# Mutations in a minibinder against isopentenyl-diphosphate Delta-isomerase

The target is isopentenyl-diphosphate Delta-isomerase from Bacillota.

Target sequence: MELWDIYDEKGKSTGKKVSKGSIFSKKEYHLAMEAWIINPDNHILIQKRSENCEVLPGIWALTTGRMISGESSLEGCIREIHEELGIAVDKKDCSFIRRIFRNNSNLIWDLYLVRIDMSTENFVLQKDEVDEVKWVTSAEFKQMLKSGILFEYPEIYEVFSYVCQIN

Starting binder sequence: MTLEEAFEIFARDFDVFNRKLERAKRYGKMPRKEKRDGFNELYAASVRLLQRRERLGAENFSDEFNRKFDRVINDFQAVAQDHML

Modelled complex:
């Protein structure tokens, strides 16, 4: 049974653990991550949601996942990339971007920049979650957001600008 | 179609979107098929609304309308993001 650690409104672990899907009190949060994966050419990796996904099948998005109990968001970021893409990433190739609170969903998002130098033909995709991956240029990323085939969330343009700026 | 008619249709479609979004917030535990169809419909509608506002010119709407529009679209995006996990 998958357990989640509960965090408070300041982002600190409370020591409380709950089963996946439990109902949260108003100041209780669980933790998720989003990885902005880039290569030496400053292309961004996006993944196509499987047609088996419950929500927004076939839409392109960044790599995301929920933390399981006992791991940090950095550890979970590395685990999710390995599970979905088949790639082992070192902690030294990850850097924290920012944290986002989603109060209405009892969710905290930790965003990471992750550097990978690998062709997509060497990725091993988790078929139930990911149909396809693609390295895209900054221009392609922006175009796909505008067309709606790449999922847009409120902060995405701010994070995109930051990611493009550090390269 | 006249420009006034285009703005009226847009505002009406936005009101429909907002009402559907508020309902979806209350039914987070919908049956799988209904949840999937509901979010896909709302997502497509949100993209179309964003594109239509761009085509009509955001400067041609009141500041009050644009603030409400942005808030509603951002609310949907946040809800959808969390449900994609």
């Amino acid at each position: 049974m998958e357990l989640w650690d509960i965090y408070d409104e300041k982002g600190k672990s409370t020591g409380k653990k709950v089963s996946k899907g439990s109902i949260f009190s108003k100041k209780e949060y669980h933790l998720a991550m989003e990885a902005w994966i880039i290569n030496p050419d400053n292309h961004i990796l996006i993944q196509k949601r499987s047609e088996n996904c419950e929500v927004l099948p076939g839409i392109w998005a960044l790599t995301t996942g929920r933390m399981i109990s006992g791991e940090s968001s950095l550890e979970g970021c590395i685990r999710e990339i390995h599970e979905e893409l088949g790639i082992a990433v070192d902690k030294k190739d990850c850097s924290f971007i920012r944290r986002i609170f989603r109060n209405n969903s009892n969710l905290i998002w930790d965003l990471y920049l992750v550097r990978i130098d690998m062709s997509t033909e060497n990725f091993v995709l988790q078929k139930d979650e990911v149909d396809e991956v693609k390295w895209v240029t900054s221009a392609e990323f922006k175009q796909m957001l505008k067309s709606g085939i790449l999922f847009e969330y409120p902060e995405i343009y701010e994070v995109f600008s930051y990611v493009c700026q550090i390269n | 179609m006249t420009l006034e008619e285009a703005f009226e249709i847009f505002a009406r479609d936005f009101d429909v979107f907002n009402r559907k979004l508020e309902r979806a917030k209350r039914y987070g535990k919908m049956p799988r098929k209904e949840k999937r169809d509901g979010f896909n419909e709302l997502y497509a509608a949100s993209v179309r609304l964003l594109q239509r506002r761009e085509r009509l010119g955001a400067e041609n709407f009141s500041d009050e309308f644009n603030r409400k529009f942005d808030r509603v679209i951002n609310d949907f995006q946040a809800v959808a993001q969390d449900h994609m996990l």

All structures and effects on binding described here are computed by a prediction model, not measured in a laboratory.

## Charged side chains on helix 2

In trial 1, E54D is predicted to have no effect on binding. Binder Glu54, on helix 2, makes no steady contact with the target, and neither does the shorter aspartate, which carries the same charge. The starting design remains the current lead.

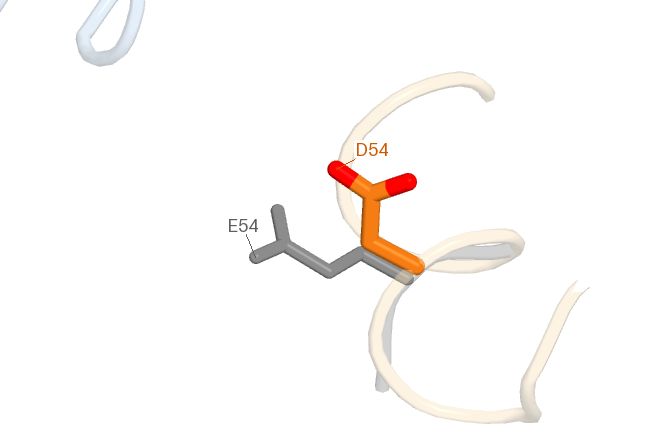
E54D, with no target residue near enough to draw; close-ups show the old side chain in gray, the new one in orange and target residues in blue. These views use one predicted model apiece and draw its polar contacts as dashes; the text follows the consensus of the predictions, so the two can differ.

The predicted verdict on K35Q, in trial 2, is unchanged binding. Binder Lys35 lies against target Glu54, whereas the neutral glutamine finds no lasting partner. This pairing of opposite charges seems to contribute little, and the mutation is not kept.

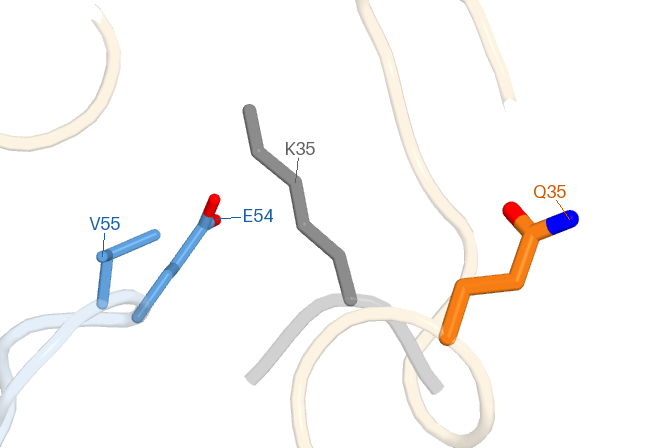
K35Q with target Glu54 and Val55.

## Helix 3 near target Arg102 and Phe151

In trial 3, the modelled interaction made by the A78I variant gains strength over the current lead. Binder Ala78 touches only target Arg102, while isoleucine also reaches Pro154, so the larger side chain plausibly helps by engaging a second partner.

Binder Asp82 shifts as well. It forms a salt bridge with target Arg66 but gives up its packing against Arg102 and its hydrogen bonds to Ser105 and Trp109. The gain may therefore involve more than one position. A78I is carried forward.

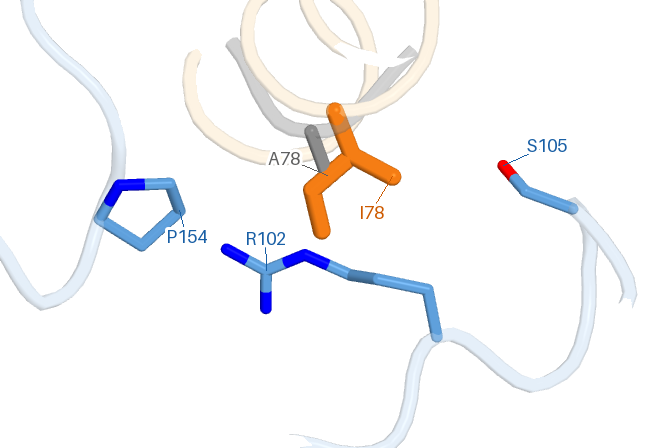
A78I with target Arg102, Ser105 and Pro154.

In trial 4, Q81W is predicted to weaken binding greatly. Binder Gln81 hydrogen-bonds to target Arg102 and nestles among Trp109, Phe151 and Tyr153. The tryptophan variant cannot be placed on the target with confidence, so its contacts are unknown. A bulky indole probably does not fit this space, and it lacks the amide oxygen that can accept a hydrogen bond from arginine. Gln81 stays.

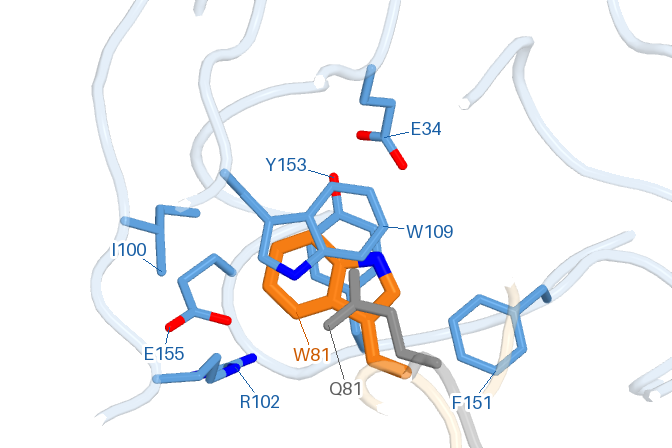
Q81W with nearby target residues, including Arg102, Trp109, Phe151 and Tyr153.

The computed verdict on A80G, in trial 5, is reduced binding. The methyl group of binder Ala80 rests on target Phe151, which glycine only grazes. A new contact between binder Phe39 and target Leu56 does not make up the difference. Glycine likely costs both a snug nonpolar contact and some helix stability, and it is not adopted.

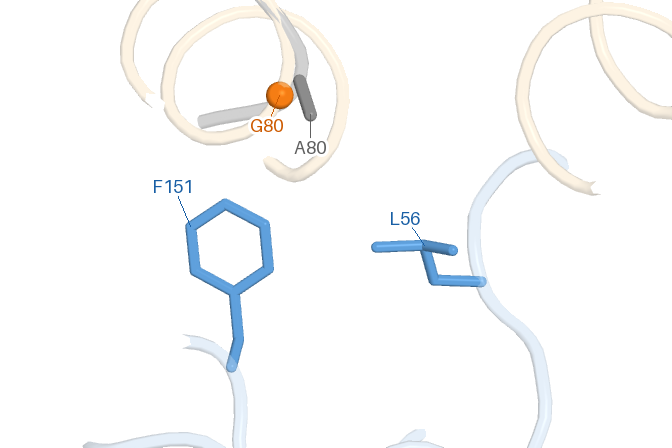
A80G with target Leu56 and Phe151.

In trial 6, the modelled interaction made by the A80K variant loses a great deal of strength against the current lead. No reliable bound arrangement emerges with a long, charged lysine where alanine meets target Phe151. Together with the glycine result, this suggests a tight space suited to a small nonpolar side chain. Ala80 is retained.

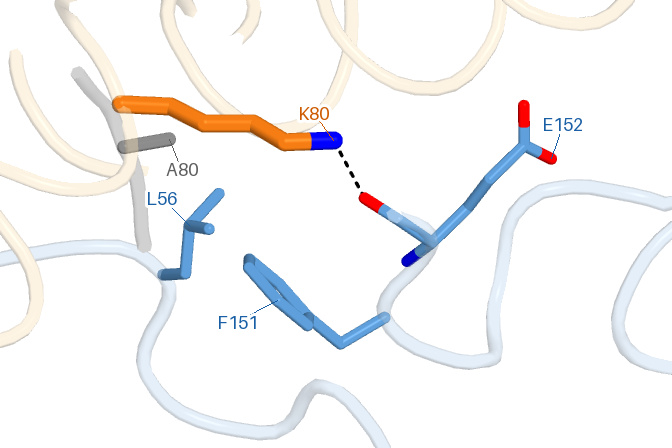
A80K with target Leu56, Phe151 and Glu152.

In trial 7, I78T is predicted to leave binding essentially as it is. Threonine, branched at the beta carbon like isoleucine, preserves the contacts with target Arg102 and Pro154. Elsewhere, binder Asn40 stops packing against target Leu56. Position 78 apparently does not need a fully hydrophobic side chain, but the current lead keeps Ile78.

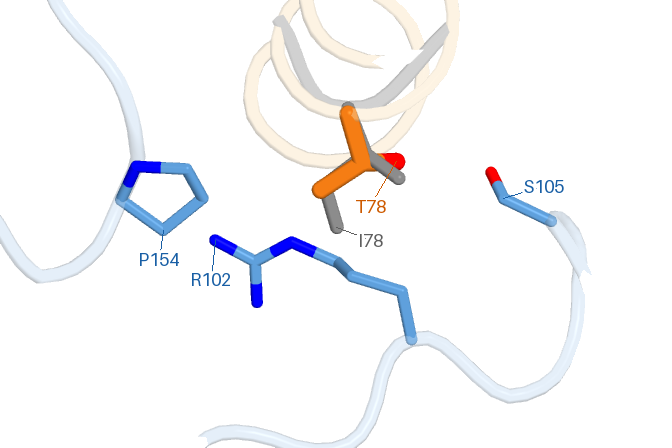
I78T with target Arg102, Ser105 and Pro154.

## Positions on helices 1 and 2

The predicted verdict on E54K, in trial 8, is unchanged binding. In the current lead, binder Glu54 just brushes target Lys146, and the mutation puts a second positive charge close to that lysine. Binder Asn40 again loses its packing against target Leu56. Any repulsion seems slight, perhaps because flexible lysines can turn toward solvent. Glu54 stays.

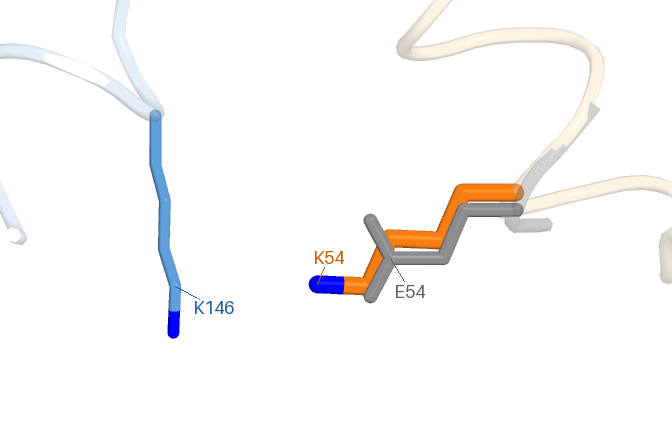
E54K with target Lys146.

In trial 9, the modelled interaction made by the N40D variant gains strength over the current lead. Binder Asn40, on helix 2, lies against target Leu56 and hydrogen-bonds to its backbone. Aspartate is similar in size but negatively charged, and it makes only glancing contact with target Leu56 and Pro57. The contacts thus diminish and do not explain the gain. N40D joins A78I in the current lead.

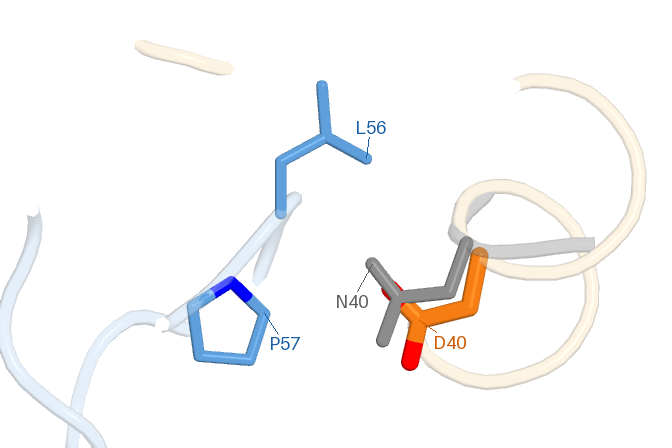
N40D with target Leu56 and Pro57.

In trial 10, V16A is predicted to have no effect on binding. Binder position 16 is on helix 1 and has no steady contact with the target as either valine or alanine. Trimming the side chain takes nothing from the interface, and Val16 is kept.

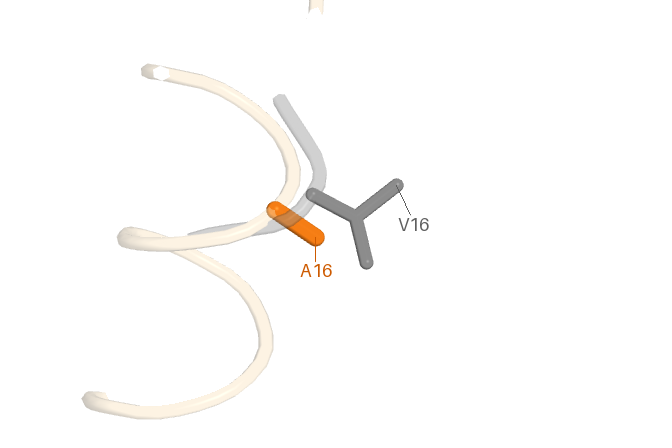
V16A, with no target residue near enough to draw.

The computed verdict on L56E, in trial 11, is improved binding. Neither the binder's own Leu56, on helix 2, nor the glutamate replacing it engages the target steadily, so direct contacts cannot account for the result. Swapping a hydrophobic side chain for a charged one might act through the binder's fold or overall charge, but this is conjecture. The current lead becomes A78I+N40D+L56E.

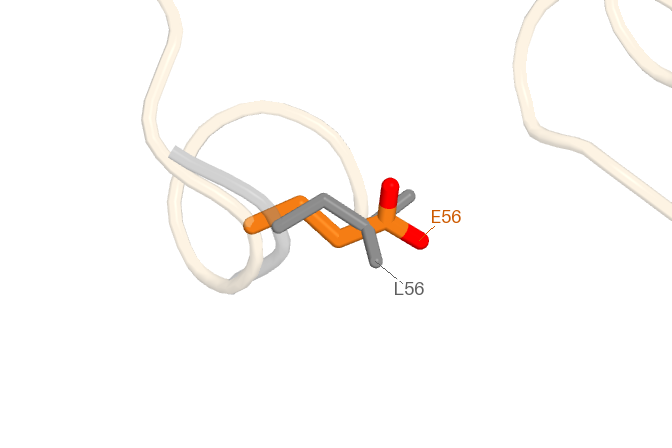
L56E, with no target residue near enough to draw.

## The target-facing sides of helices 2 and 3

In trial 12, the modelled interaction made by the I78D variant keeps the strength of the current lead. Aspartate stays against target Arg102 and trades the Pro154 contact for a hydrogen bond to Ser105. The backbone of binder Asp82 gains a hydrogen bond to target Arg66. Meanwhile, binder Gln77 loses its hydrogen bond to target Glu152, and binder Leu85 leaves target Ala32.

These changes appear to cancel. Isoleucine, threonine and aspartate each reach a partner beyond Arg102, which may be what separates them from alanine. Ile78 remains.

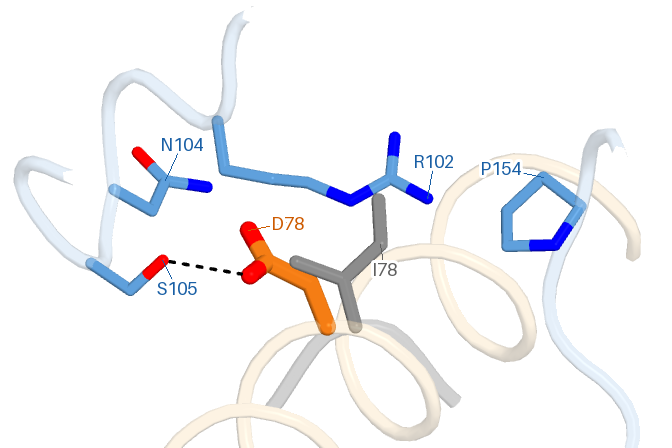
I78D with target Arg102, Asn104, Ser105 and Pro154.

In trial 13, Y43E is predicted to make no appreciable difference to binding. Binder Tyr43 lies across target Leu56, Ile59, Gly148 and Phe151 and hydrogen-bonds to the Gly148 backbone. Glutamate keeps only the Leu56 and Ile59 contacts, while binder Phe39 picks up target Leu56. That may partly compensate, but the contacts do not fully explain why an aromatic ring on this nonpolar patch is replaceable. Tyr43 is retained.

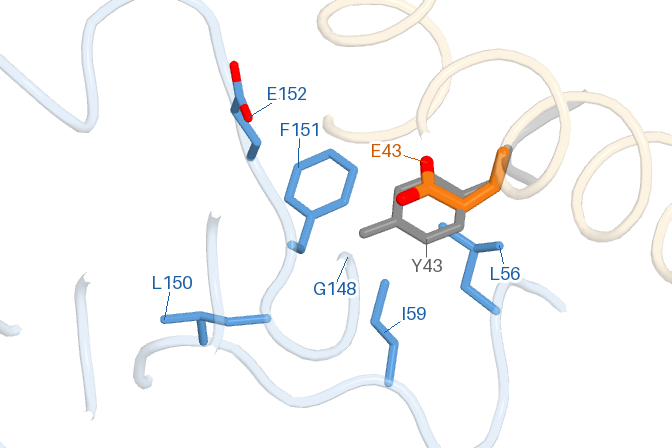
Y43E with nearby target residues, including Leu56, Ile59, Gly148 and Phe151.

The predicted verdict on N74M, in trial 14, is unchanged binding. Asparagine and methionine at this helix 3 position both rest on target Pro154, and the more hydrophobic side chain finds no further partner. A salt bridge appears between binder Arg36 and target Glu51, without evident benefit. The mutation is not carried forward.

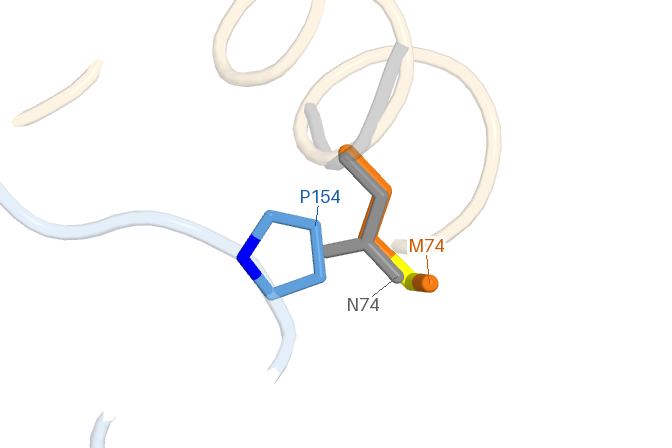
N74M with target Pro154.

In trial 15, the modelled interaction made by the D82Y variant matches the current lead in strength. Binder Asp82 now touches target Ser105 and Leu107, without the salt bridge seen in trial 3. Tyrosine keeps only the Ser105 contact, and binder Leu85 draws away from target Ala32. The position seems to require neither a negative charge nor a small side chain, and Asp82 stays.

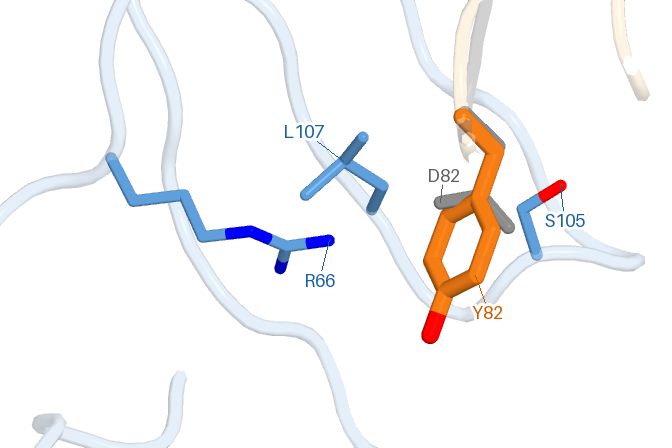
D82Y with target Arg66, Ser105 and Leu107.

In trial 16, Q51S is predicted to have no effect on binding. Binder Gln51, on helix 2, hydrogen-bonds to the backbone of target Lys146, whereas the shorter serine makes no steady contact. The bond may be worth little because water can satisfy the same groups. Gln51 is kept.

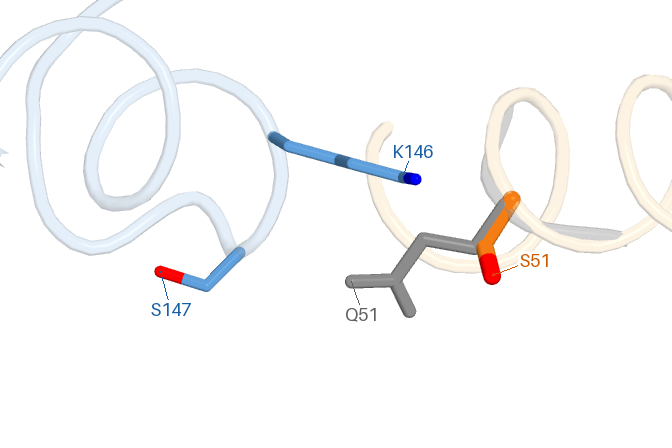
Q51S with target Lys146 and Ser147.

## The interface as a whole

The best design is A78I+N40D+L56E. It is predicted to bind far better than the starting design, and its interface is modelled with confidence.

Final binder sequence: MTLEEAFEIFARDFDVFNRKLERAKRYGKMPRKEKRDGFDELYAASVRLLQRREREGAENFSDEFNRKFDRVINDFQIVAQDHML

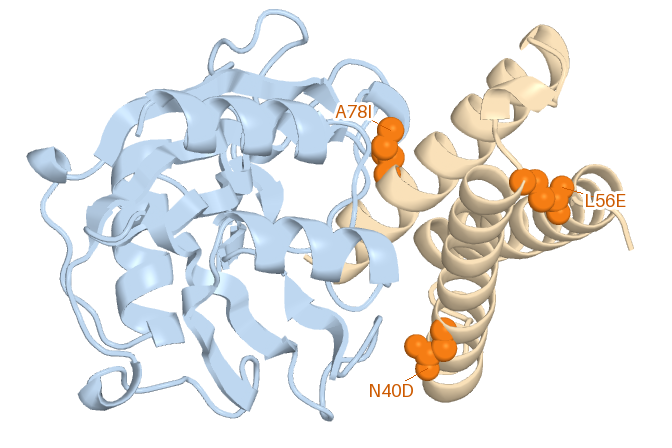
The final complex, with the target in pale blue, the binder in pale orange and the side chains that differ from the start as orange spheres.

The predictions favor a close fit between binder helix 3 and the target surface around Arg102 and Phe151. Binder position 80 suits alanine against target Phe151. Position 81 suits glutamine, which bonds to target Arg102 from among the aromatic rings. Position 78 does better with a side chain larger than alanine, whether nonpolar or polar. Binder Met84 and Leu85 also pack extensively, the first near target Arg49 and Phe151 and the second near Arg66, Leu107 and Trp109, but neither is tested by mutation.

On helix 2, the predictions favor aspartate at binder position 40 and glutamate at 56, for reasons the contacts do not reveal. Binder Phe39 and Tyr43 cover the nonpolar patch formed by target Val55, Leu56 and Ile59, although Tyr43 can give way to glutamate. Binder positions 16, 35, 51, 54, 74 and 82 also tolerate the substitutions tried. The changes to avoid are glycine at position 80 and, above all, lysine at 80 or tryptophan at 81.